User: The target is a MarR family winged helix-turn-helix transcriptional regulator from an uncultured Methanobrevibacter species.
Target sequence: MLNNNSLDSLISIIDRNFKIACLDKFDELDLTFHNYMTLEFIYNHENVIQKDLARLFHRNQSTITRSIDKLENKGFVERIHDDNNKKNNIIILTTKGQKAVEEINSFKKDLEKDLVYNFTENEREIFKKLLNRLIHNFNSYIFK
Starting nanobody, the first working design: EVQLVESGGGLVQAGGSLRLSCVASGIKNAVSMMAWYRQPPGNERDWVATINGDVTDYADSVKGRFTVSRDNAKNTLYLQMNSLEPEDTATYYCWDNILNIWGQGTLVTVSS

Computed backbone of the complex, before any changes:
């Protein structure tokens, strides 16, 4: 963080501090941030296979397999065998996994409220719009 | 597996309306930011509209004429295009932010 006025420095500081604020909650649940992203993706999608997760994280299948093995051993996910395609086992959340995602999501929602407590409603709306616009500007820039 | 399929393109007269659909399979909860882009013939792909939860945003060239919406029960993203102009002629693509995936596109041709 060399320059507090630049856009990249401000975004980096916010991201780092958000992760720091979540550390205790993740430790309580025996999850890393990467674990949570995996569980949240499964929570929000149907018929999730390892290929989907490999795409999400830009990782090869063997790396994803090891990550899923660890989550399964901790009781957060299960594999459901697909008789038609053994490499495409469907991955689902256990009750423990579902509760962990919901608890972290609730914590993050409360954290957001605390962080923007002194924003007006109009400021919150504009802030979200500008962040979304920056995301698609990056997509347009990179996509070219 | 998440897949995006656009439909609803075609030939329409200037001043007309058209509604595009993008069916997203493999999504259970519609939490991702999604967008419409378009690629005019011989040009780069341009952003058209974004939806993220209840927040929508539009390129200046389409504000007031185009409306993006989402039907979570059908996992379908829509683009309502009114008061179409020949400059709106393009292949329209839907995009999902989480997996950074695109549909194959649907061609819209606006004739004068």
């Amino acid at each position: 963080m060399l320059n507090n006025n630049s856009l990249d420095s401000l975004i980096s500081i916010i991201d780092r501090n958000f992760k720091i604020a979540c550390l205790d909650k993740f430790d309580e649940l025996d999850l890393t941030f990467h674990n949570y992203m995996t569980l949240e993706f499964i929570y929000n999608h149907e018929n999730v296979i390892q290929k989907d997760l490999a795409r999400l994280f830009h990782r090869n299948q063997s790396t994803i397999t090891r990550s899923i093995d660890k989550l399964e051993n901790k009781g957060f996910v299960e594999r459901i065998h697909d008789d038609n395609n053994k490499k495409n086992n469907i991955i689902i959340l256990t009750t423990k996994g579902q509760k962990a995602v919901e608890e972290i999501n609730s914590f993050k929602k409360d954290l957001e409220k605390d962080l923007v407590y002194n924003f007006t409603e109009n400021e919150r709306e504009i802030f979200k719009k500008l962040l979304n616009r920056l995301i698609h500007n990056f997509n347009s820039y990179i996509f070219k | 597996e998440v897949q995006l399929v656009e439909s609803g393109g075609g030939l329409v007269q200037a001043g007309g309306s058209l509604r595009l659909s993008c069916v997203a399979s493999g999504i259970k909860n519609a939490v991702s930011m999604m967008a419409w882009y378009r690629q005019p013939p011989g040009n780069e792909r341009d952003w058209v509209a974004t939806i993220n939860g209840d927040v929508t945003d539009y390129a200046d060239s389409v504000k007031g004429r185009f409306t993006v919406s989402r039907d979570n029960a059908k996992n379908t993203l829509y683009l309502q295009m009114n008061s179409l102009e020949p400059e709106d002629t393009a292949t329209y693509y839907c995009w999902d932010n989480i997996l950074n995936i695109w549909g194959q596109g649907t061609l819209v041709t606006v004739s004068s």
Structures and effects here are all computed, not measured: each reported effect rests on how a structure prediction model scores the interface. Numbering simply runs along each chain. How does p.Asn52Tyr + p.Trp95Lys, in CDR2 and CDR3, change predicted affinity for the target?

Reply: Probably lowers it, so the working design stays as it is. Asn52 hydrogen-bonds to the target's Asn132 and packs against it; Tyr52 keeps only the packing. Trp95 packs on target Asn139, whereas Lys95 makes only marginal contact there. Tyr37 of the binder also shifts its hydrogen bond from Asn139 to His136. Lysine lacks tryptophan's broad aromatic surface, which may explain part of the loss, but the two replacements are not separated.

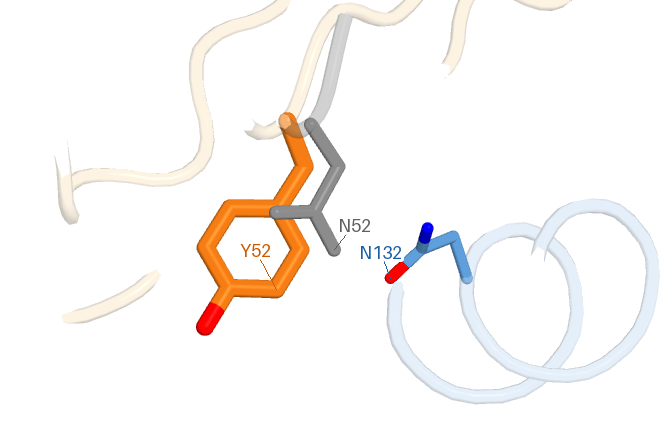
Close-up of p.Asn52Tyr, with the old side chain gray, the new one orange and the target's Asn132 blue. These views use one predicted model apiece and draw its polar contacts as dashes; only those that persist from model to model count as bonds in the text.

User: I would be grateful to learn whether the p.Val31Ile + p.Thr56Tyr mutant, changed in CDR1 and CDR2, is expected to keep, gain or lose binding to the target.

Reply: Likely to keep it, at about the same predicted level, and the working design is not changed. Val31 packs on target Asn44, a contact Ile31 does not hold steadily. Residue 56 sits at the edge, with only slight contact to target Lys129 as either Thr or Tyr. Elsewhere, Lys28 and Thr50 gain hydrogen bonds, to the backbone of Ile42 and to His136, while Asn100 loses its backbone hydrogen bond to Arg55. These gains and losses may roughly cancel.

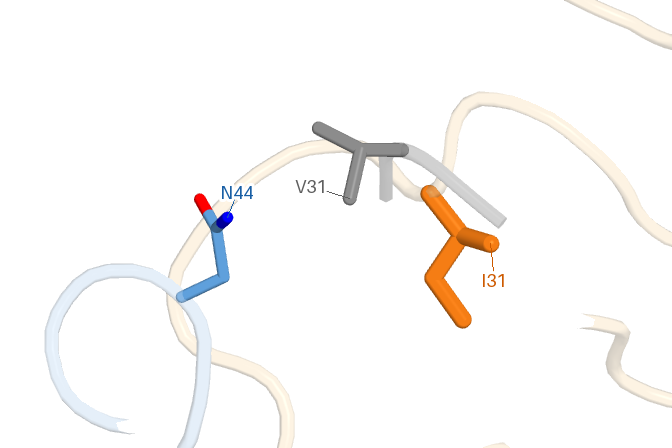
Close-up of p.Val31Ile beside the target's Asn44.

User: Is the effect of p.Ile27Phe + p.Asn97Glu, in CDR1 and CDR3, on predicted affinity positive, negative, or null?

Reply: Positive, by prediction, and both replacements enter the working design. Phe27 packs on target His45, as Ile27 does. The clearer change is at 97: Asn97 only grazes Ile135, while Glu97 hydrogen-bonds to and packs against His136 and Asn139. A longer, charged side chain plausibly suits these polar neighbors, though the pair is only tested together.

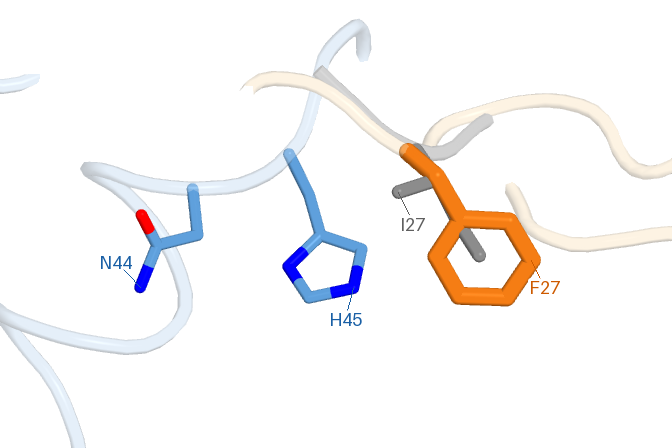
Close-up of p.Ile27Phe with the target's Asn44 and His45.

User: How does p.Glu97Ser + p.Asn100Ile, both in CDR3, change predicted affinity?

Reply: Probably lowers it, so Glu97 and Asn100 remain. Ser97 has no steady contact in place of Glu97's hydrogen bonds and packing with His136 and Asn139. Ile100 still packs on target Phe143 but lacks the backbone hydrogen bond that Asn100 makes to Arg55. Trp95 also loses its packing on Phe143. Serine is probably too short to replace glutamate's contacts; the share due to Ile100 is unknown.

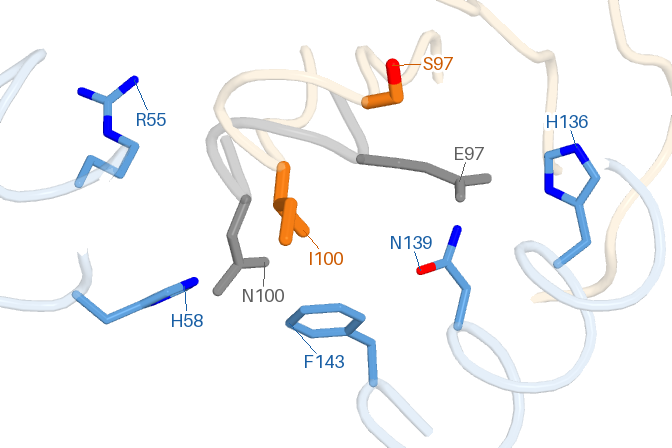
Close-up of p.Glu97Ser + p.Asn100Ile with the target's Arg55, His58, His136, Asn139 and Phe143.

User: Is the p.Asn29Gly + p.Leu99Phe mutant, changed in CDR1 and CDR3, expected to keep, gain or lose binding?

Reply: Likely to lose binding, with a large predicted drop; neither replacement is kept. In the working design, Asn29 lies at the margin near target Asn44, while Leu99 packs on Phe41 and Leu56 and makes a backbone hydrogen bond to Arg55. The model cannot place Gly29 or Phe99 reliably, so the contacts do not explain the drop.

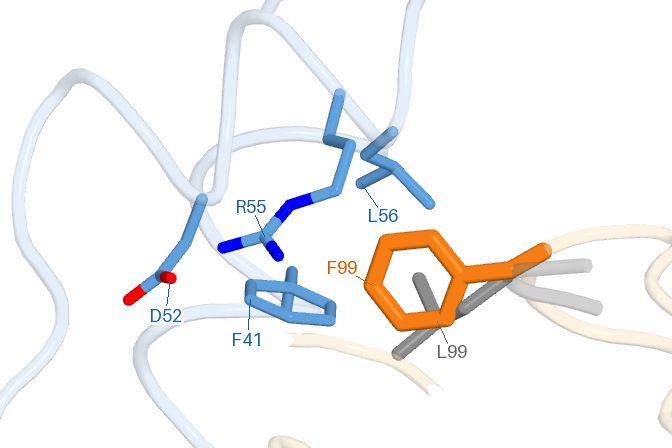
Close-up of p.Leu99Phe with the target's Phe41, Asp52, Arg55 and Leu56.

User: Is the effect of p.Asp57Trp + p.Glu97Thr, in CDR2 and CDR3, on predicted affinity positive, negative, or null?

Reply: Positive, by prediction, and both replacements are carried forward. Asp57 forms a salt bridge with target Arg133; Trp57 gives that up and packs across Asn132, Arg133 and His136. Thr97 loses Glu97's side-chain contacts with His136 and Asn139 but makes a backbone hydrogen bond to Asn139. Tryptophan's large aromatic surface probably more than repays the lost salt bridge, although the pair is not separated.

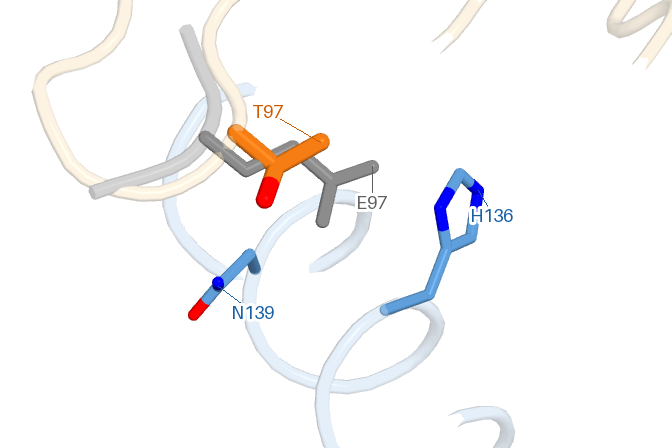
Close-up of p.Glu97Thr with the target's His136 and Asn139.

User: How does p.Trp57Val + p.Asn100Tyr, in CDR2 and CDR3, change predicted affinity?

Reply: Probably lowers it a great deal, so Trp57 and Asn100 stay. Val57 packs only on Arg133, losing Asn132 and His136. Tyr100 keeps Phe143 and adds His58, but the backbone hydrogen bond to Arg55 disappears. Tyr37 also lets go of His136. Valine's smaller surface is a likely contributor, not a proven sole cause.

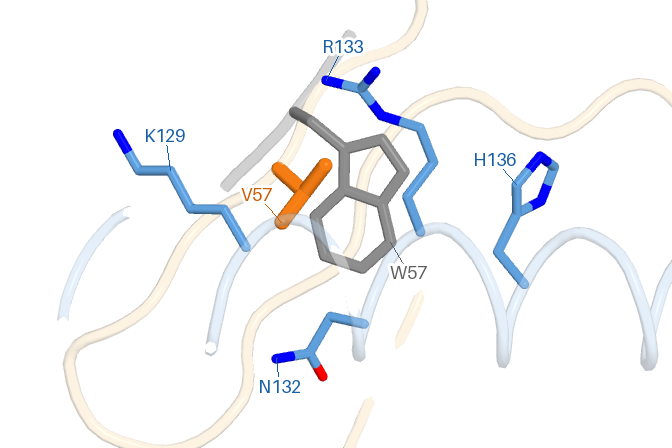
Close-up of p.Trp57Val with the target's Lys129, Asn132, Arg133 and His136.

User: Would the p.Phe27Ile + p.Trp57Asn mutant, changed in CDR1 and CDR2, be expected to keep, gain or lose binding?

Reply: Likely to lose binding, again by a large predicted margin, and the working design stands. Phe27 packs on His45; Ile27 here has only slight contact with Asn44, His45 and Glu46. Asn57 hydrogen-bonds to Arg133 and to the backbone of Lys129, but Trp57's packing is gone, as is the salt bridge between the binder's Asp54 and target Lys128. The new polar contacts apparently do not make up for the lost aromatic surface.

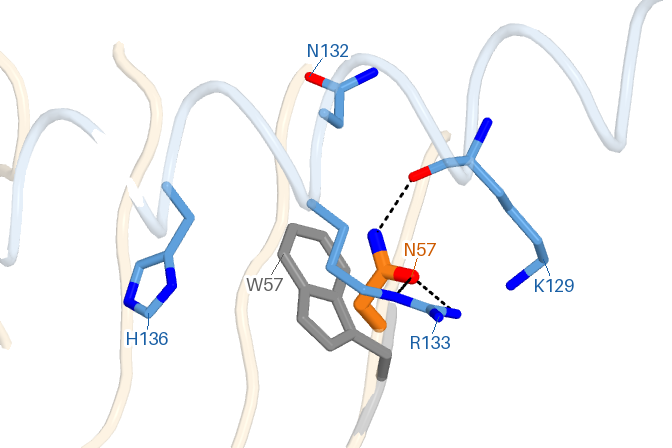
Close-up of p.Trp57Asn with the target's Lys129, Asn132, Arg133 and His136.

User: Is the effect of p.Leu99Glu + p.Asn100His, neighbors in CDR3, on predicted affinity positive, negative, or null?

Reply: Negative, by prediction, so Leu99 and Asn100 are retained. Leu99 packs on Phe41 and Leu56; Glu99 instead packs on and hydrogen-bonds to His45. His100 packs on Asn139 and Phe143, but the backbone hydrogen bonds from both positions to Arg55 are lost. A charged side chain is probably a poor substitute for leucine beside hydrophobic Phe41 and Leu56.

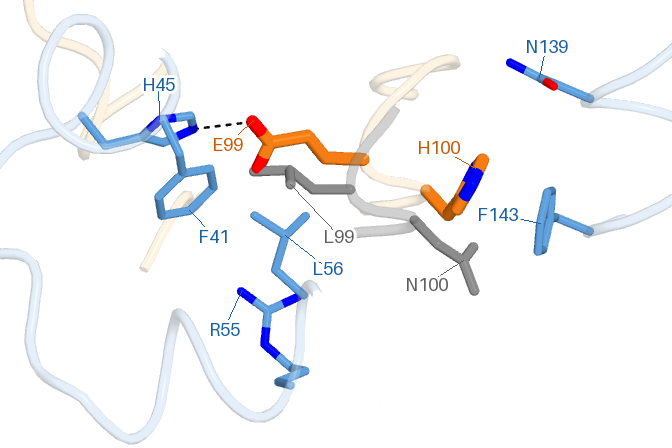
Close-up of p.Leu99Glu + p.Asn100His with the target's Phe41, His45, Arg55, Leu56, Asn139 and Phe143.

User: How does p.Lys28Tyr + p.Thr97Ala, in CDR1 and CDR3, change predicted affinity?

Reply: Probably lowers it, and the working design is unchanged. Lys28 packs on His45 and Glu46 and shares a backbone-to-backbone hydrogen bond with Asn44; Tyr28 keeps only the packing on Glu46. Ala97 preserves the hydrogen bond to Asn139, which comes from the binder's backbone. Tyrosine also removes a positive charge near acidic Glu46, a possible reason for some of the loss.

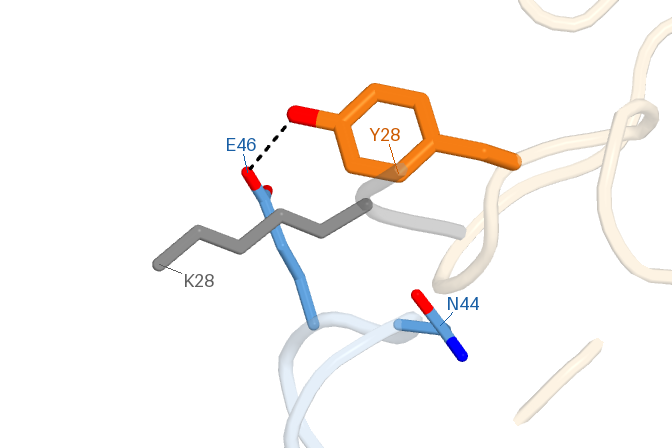
Close-up of p.Lys28Tyr with the target's Asn44 and Glu46, the old binder laid onto the new pose.

User: Is the p.Trp57Asn + p.Thr97Asn mutant, changed in CDR2 and CDR3, expected to keep, gain or lose binding?

Reply: Likely to lose binding, with a large predicted drop; Trp57 and Thr97 remain. Asn57 has no steady target contact this time, and Asn97 only skims Asn139, without Thr97's backbone hydrogen bond. Tyr37 loses His136 as well. New hydrogen bonds from Asn29 to Asn44 do not rescue the score. Losing the large aromatic at 57 probably matters, but residue 97 changes too.

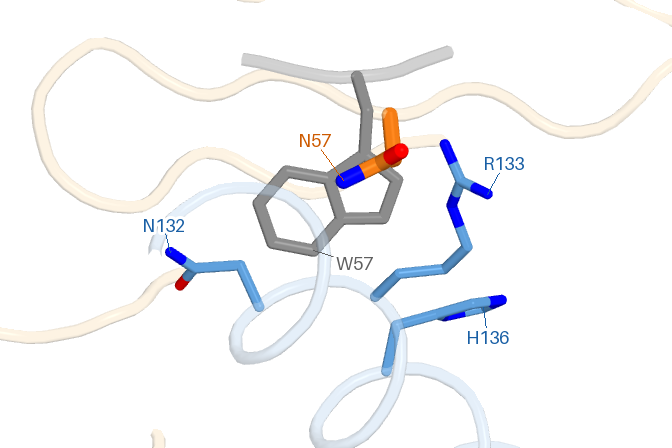
Close-up of p.Trp57Asn with the target's Asn132, Arg133 and His136.

User: Is the effect of p.Lys28Tyr + p.Thr97His, in CDR1 and CDR3, on predicted affinity positive, negative, or null?

Reply: Negative, and strongly so by prediction; neither replacement is kept. Tyr28 again retains only Glu46. His97 packs on Ile135 and Asn139 and hydrogen-bonds to Asn139, yet Tyr37 loses His136 and Trp95 loses Ser140. With Tyr28 present in both mutants, His97 scores worse than Ala97, perhaps because its bulk disturbs the neighboring contacts.

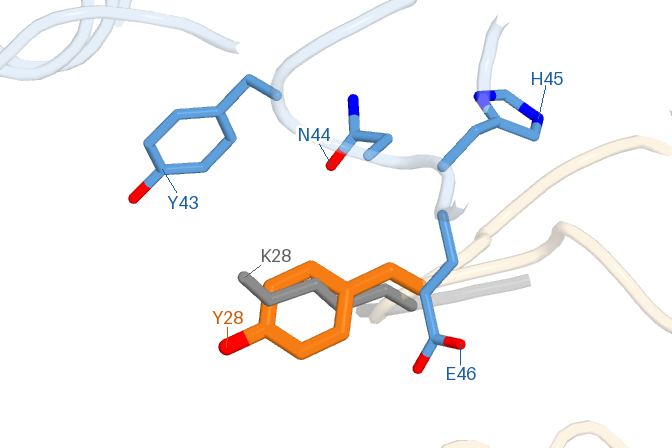
Close-up of p.Lys28Tyr with the target's Tyr43, Asn44, His45 and Glu46.

User: How does p.Val55Tyr + p.Leu99Arg, in CDR2 and CDR3, change predicted affinity?

Reply: Probably lowers it, so Val55 and Leu99 stay. Tyr55 keeps its packing on Lys128 and Lys129 and gains packing and a hydrogen bond with Glu125, but loses Asn132. Arg99 packs on His45 instead of Phe41 and Leu56, and its backbone hydrogen bond to Arg55 is gone. As with Glu99, charge probably suits that hydrophobic spot badly.

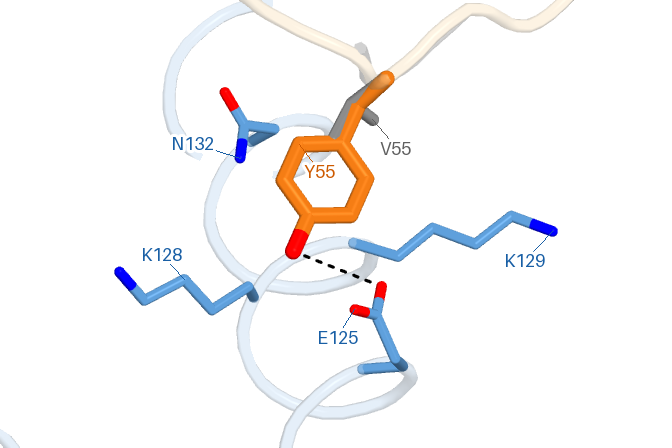
Close-up of p.Val55Tyr with the target's Glu125, Lys128, Lys129 and Asn132.

User: Would the p.Ala30Lys + p.Thr97Asn mutant, changed in CDR1 and CDR3, be expected to keep, gain or lose binding?

Reply: Likely to lose binding, by a large predicted margin, and the working design holds. Ala30 packs on Asn44 and shares a backbone-to-backbone hydrogen bond with it; Lys30 has no steady contact. Asn97 does hydrogen-bond to Asn139, but Met33 and Tyr37 both lose His136. Lysine's length and charge may fit poorly where small alanine sits.

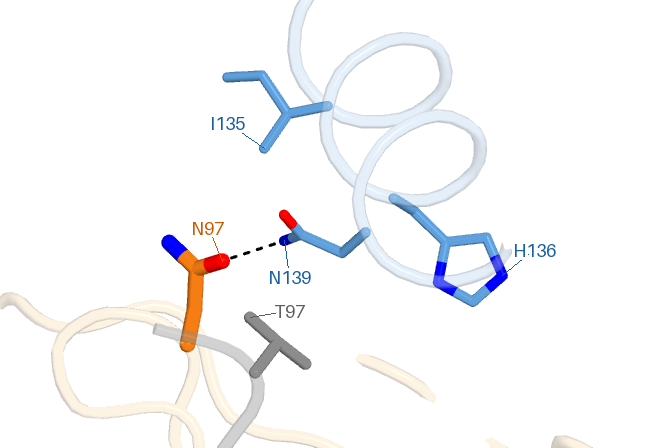
Close-up of p.Thr97Asn with the target's Ile135, His136 and Asn139.

User: Is the effect of p.Trp57Ser + p.Ile98Tyr, in CDR2 and CDR3, on predicted affinity positive, negative, or null?

Reply: Negative, with a large predicted loss, so both original residues remain. Ser57 makes no steady contact in place of Trp57's packing. Residue 98 is peripheral either way: Ile98 lies near Leu56, Asn139 and Phe143, and Tyr98 only near the last two. Asp54 also loses its salt bridge with Lys128. Serine's small size is a plausible part of the cause.

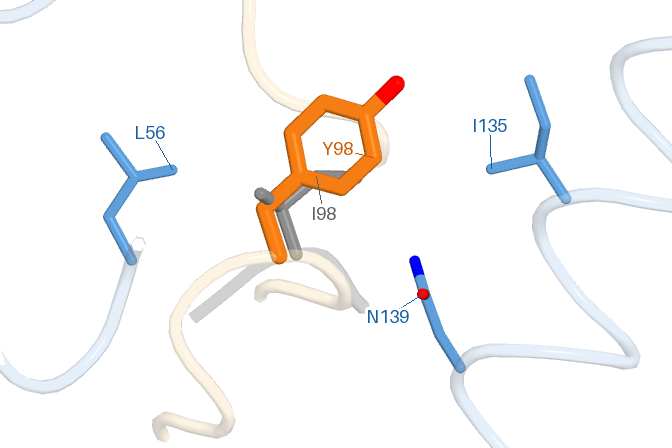
Close-up of p.Ile98Tyr with the target's Leu56, Ile135 and Asn139.

User: How does p.Lys28Gln + p.Ile98Asp, in CDR1 and CDR3, change predicted affinity?

Reply: Probably lowers it substantially, and neither replacement is adopted. Lys28 contacts Asn44, His45 and Glu46, and Ile98 has only weak contacts, but the model gives no reliable position for Gln28 or Asp98. The contacts therefore cannot explain the result.

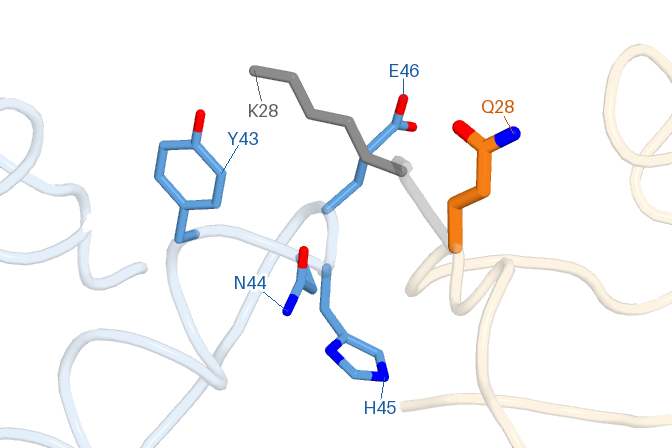
Close-up of p.Lys28Gln with the target's Tyr43, Asn44, His45 and Glu46, the mutant laid onto the earlier design's pose.

User: Which design is best overall, and what does this target want from a binder?

Reply: The best is the working design carrying p.Ile27Phe + p.Asp57Trp + p.Asn97Thr. It is predicted to bind better than the start, with moderate confidence in its interface.
Final sequence: EVQLVESGGGLVQAGGSLRLSCVASGFKNAVSMMAWYRQPPGNERDWVATINGDVTWYADSVKGRFTVSRDNAKNTLYLQMNSLEPEDTATYYCWDTILNIWGQGTLVTVSS

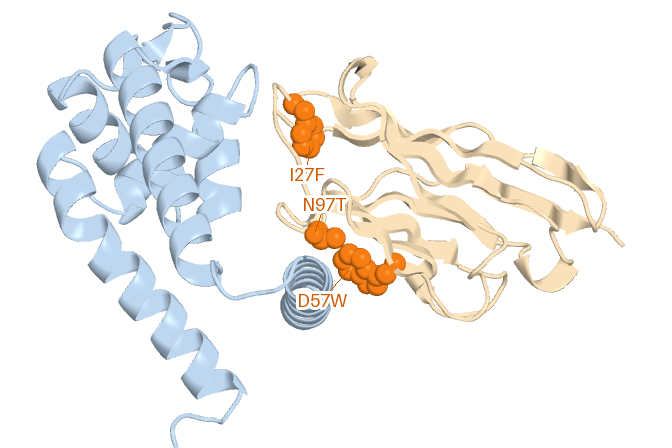
The whole final complex, with the target pale blue, the binder pale orange and the side chains that differ from the start shown as orange spheres.

The predictions favor a broad aromatic at 57, lying over Asn132, Arg133 and His136. Val, Asn and Ser there all accompany large losses, though always alongside a second replacement. Position 99 favors leucine against Phe41 and Leu56; Glu and Arg score worse, and so does Phe, for reasons the contacts leave open. Asn100 is best kept: Ile, Tyr and His all lose its backbone hydrogen bond to Arg55.

In CDR1, the predictions favor Phe27 on His45, Lys28 near Glu46 and small Ala30 against Asn44. Position 97 works best as Thr, whose listed contact comes from the backbone, so a stronger side-chain contact there is no guarantee of a better score. Trp95, Asn52 and Val55 also look worth keeping, on the evidence of paired changes only. Positions 31 and 56 seem more tolerant.

Above all, avoid trading aromatic or hydrophobic packing for small or charged side chains, and watch Tyr37: several of the largest predicted losses coincide with its loosening from His136.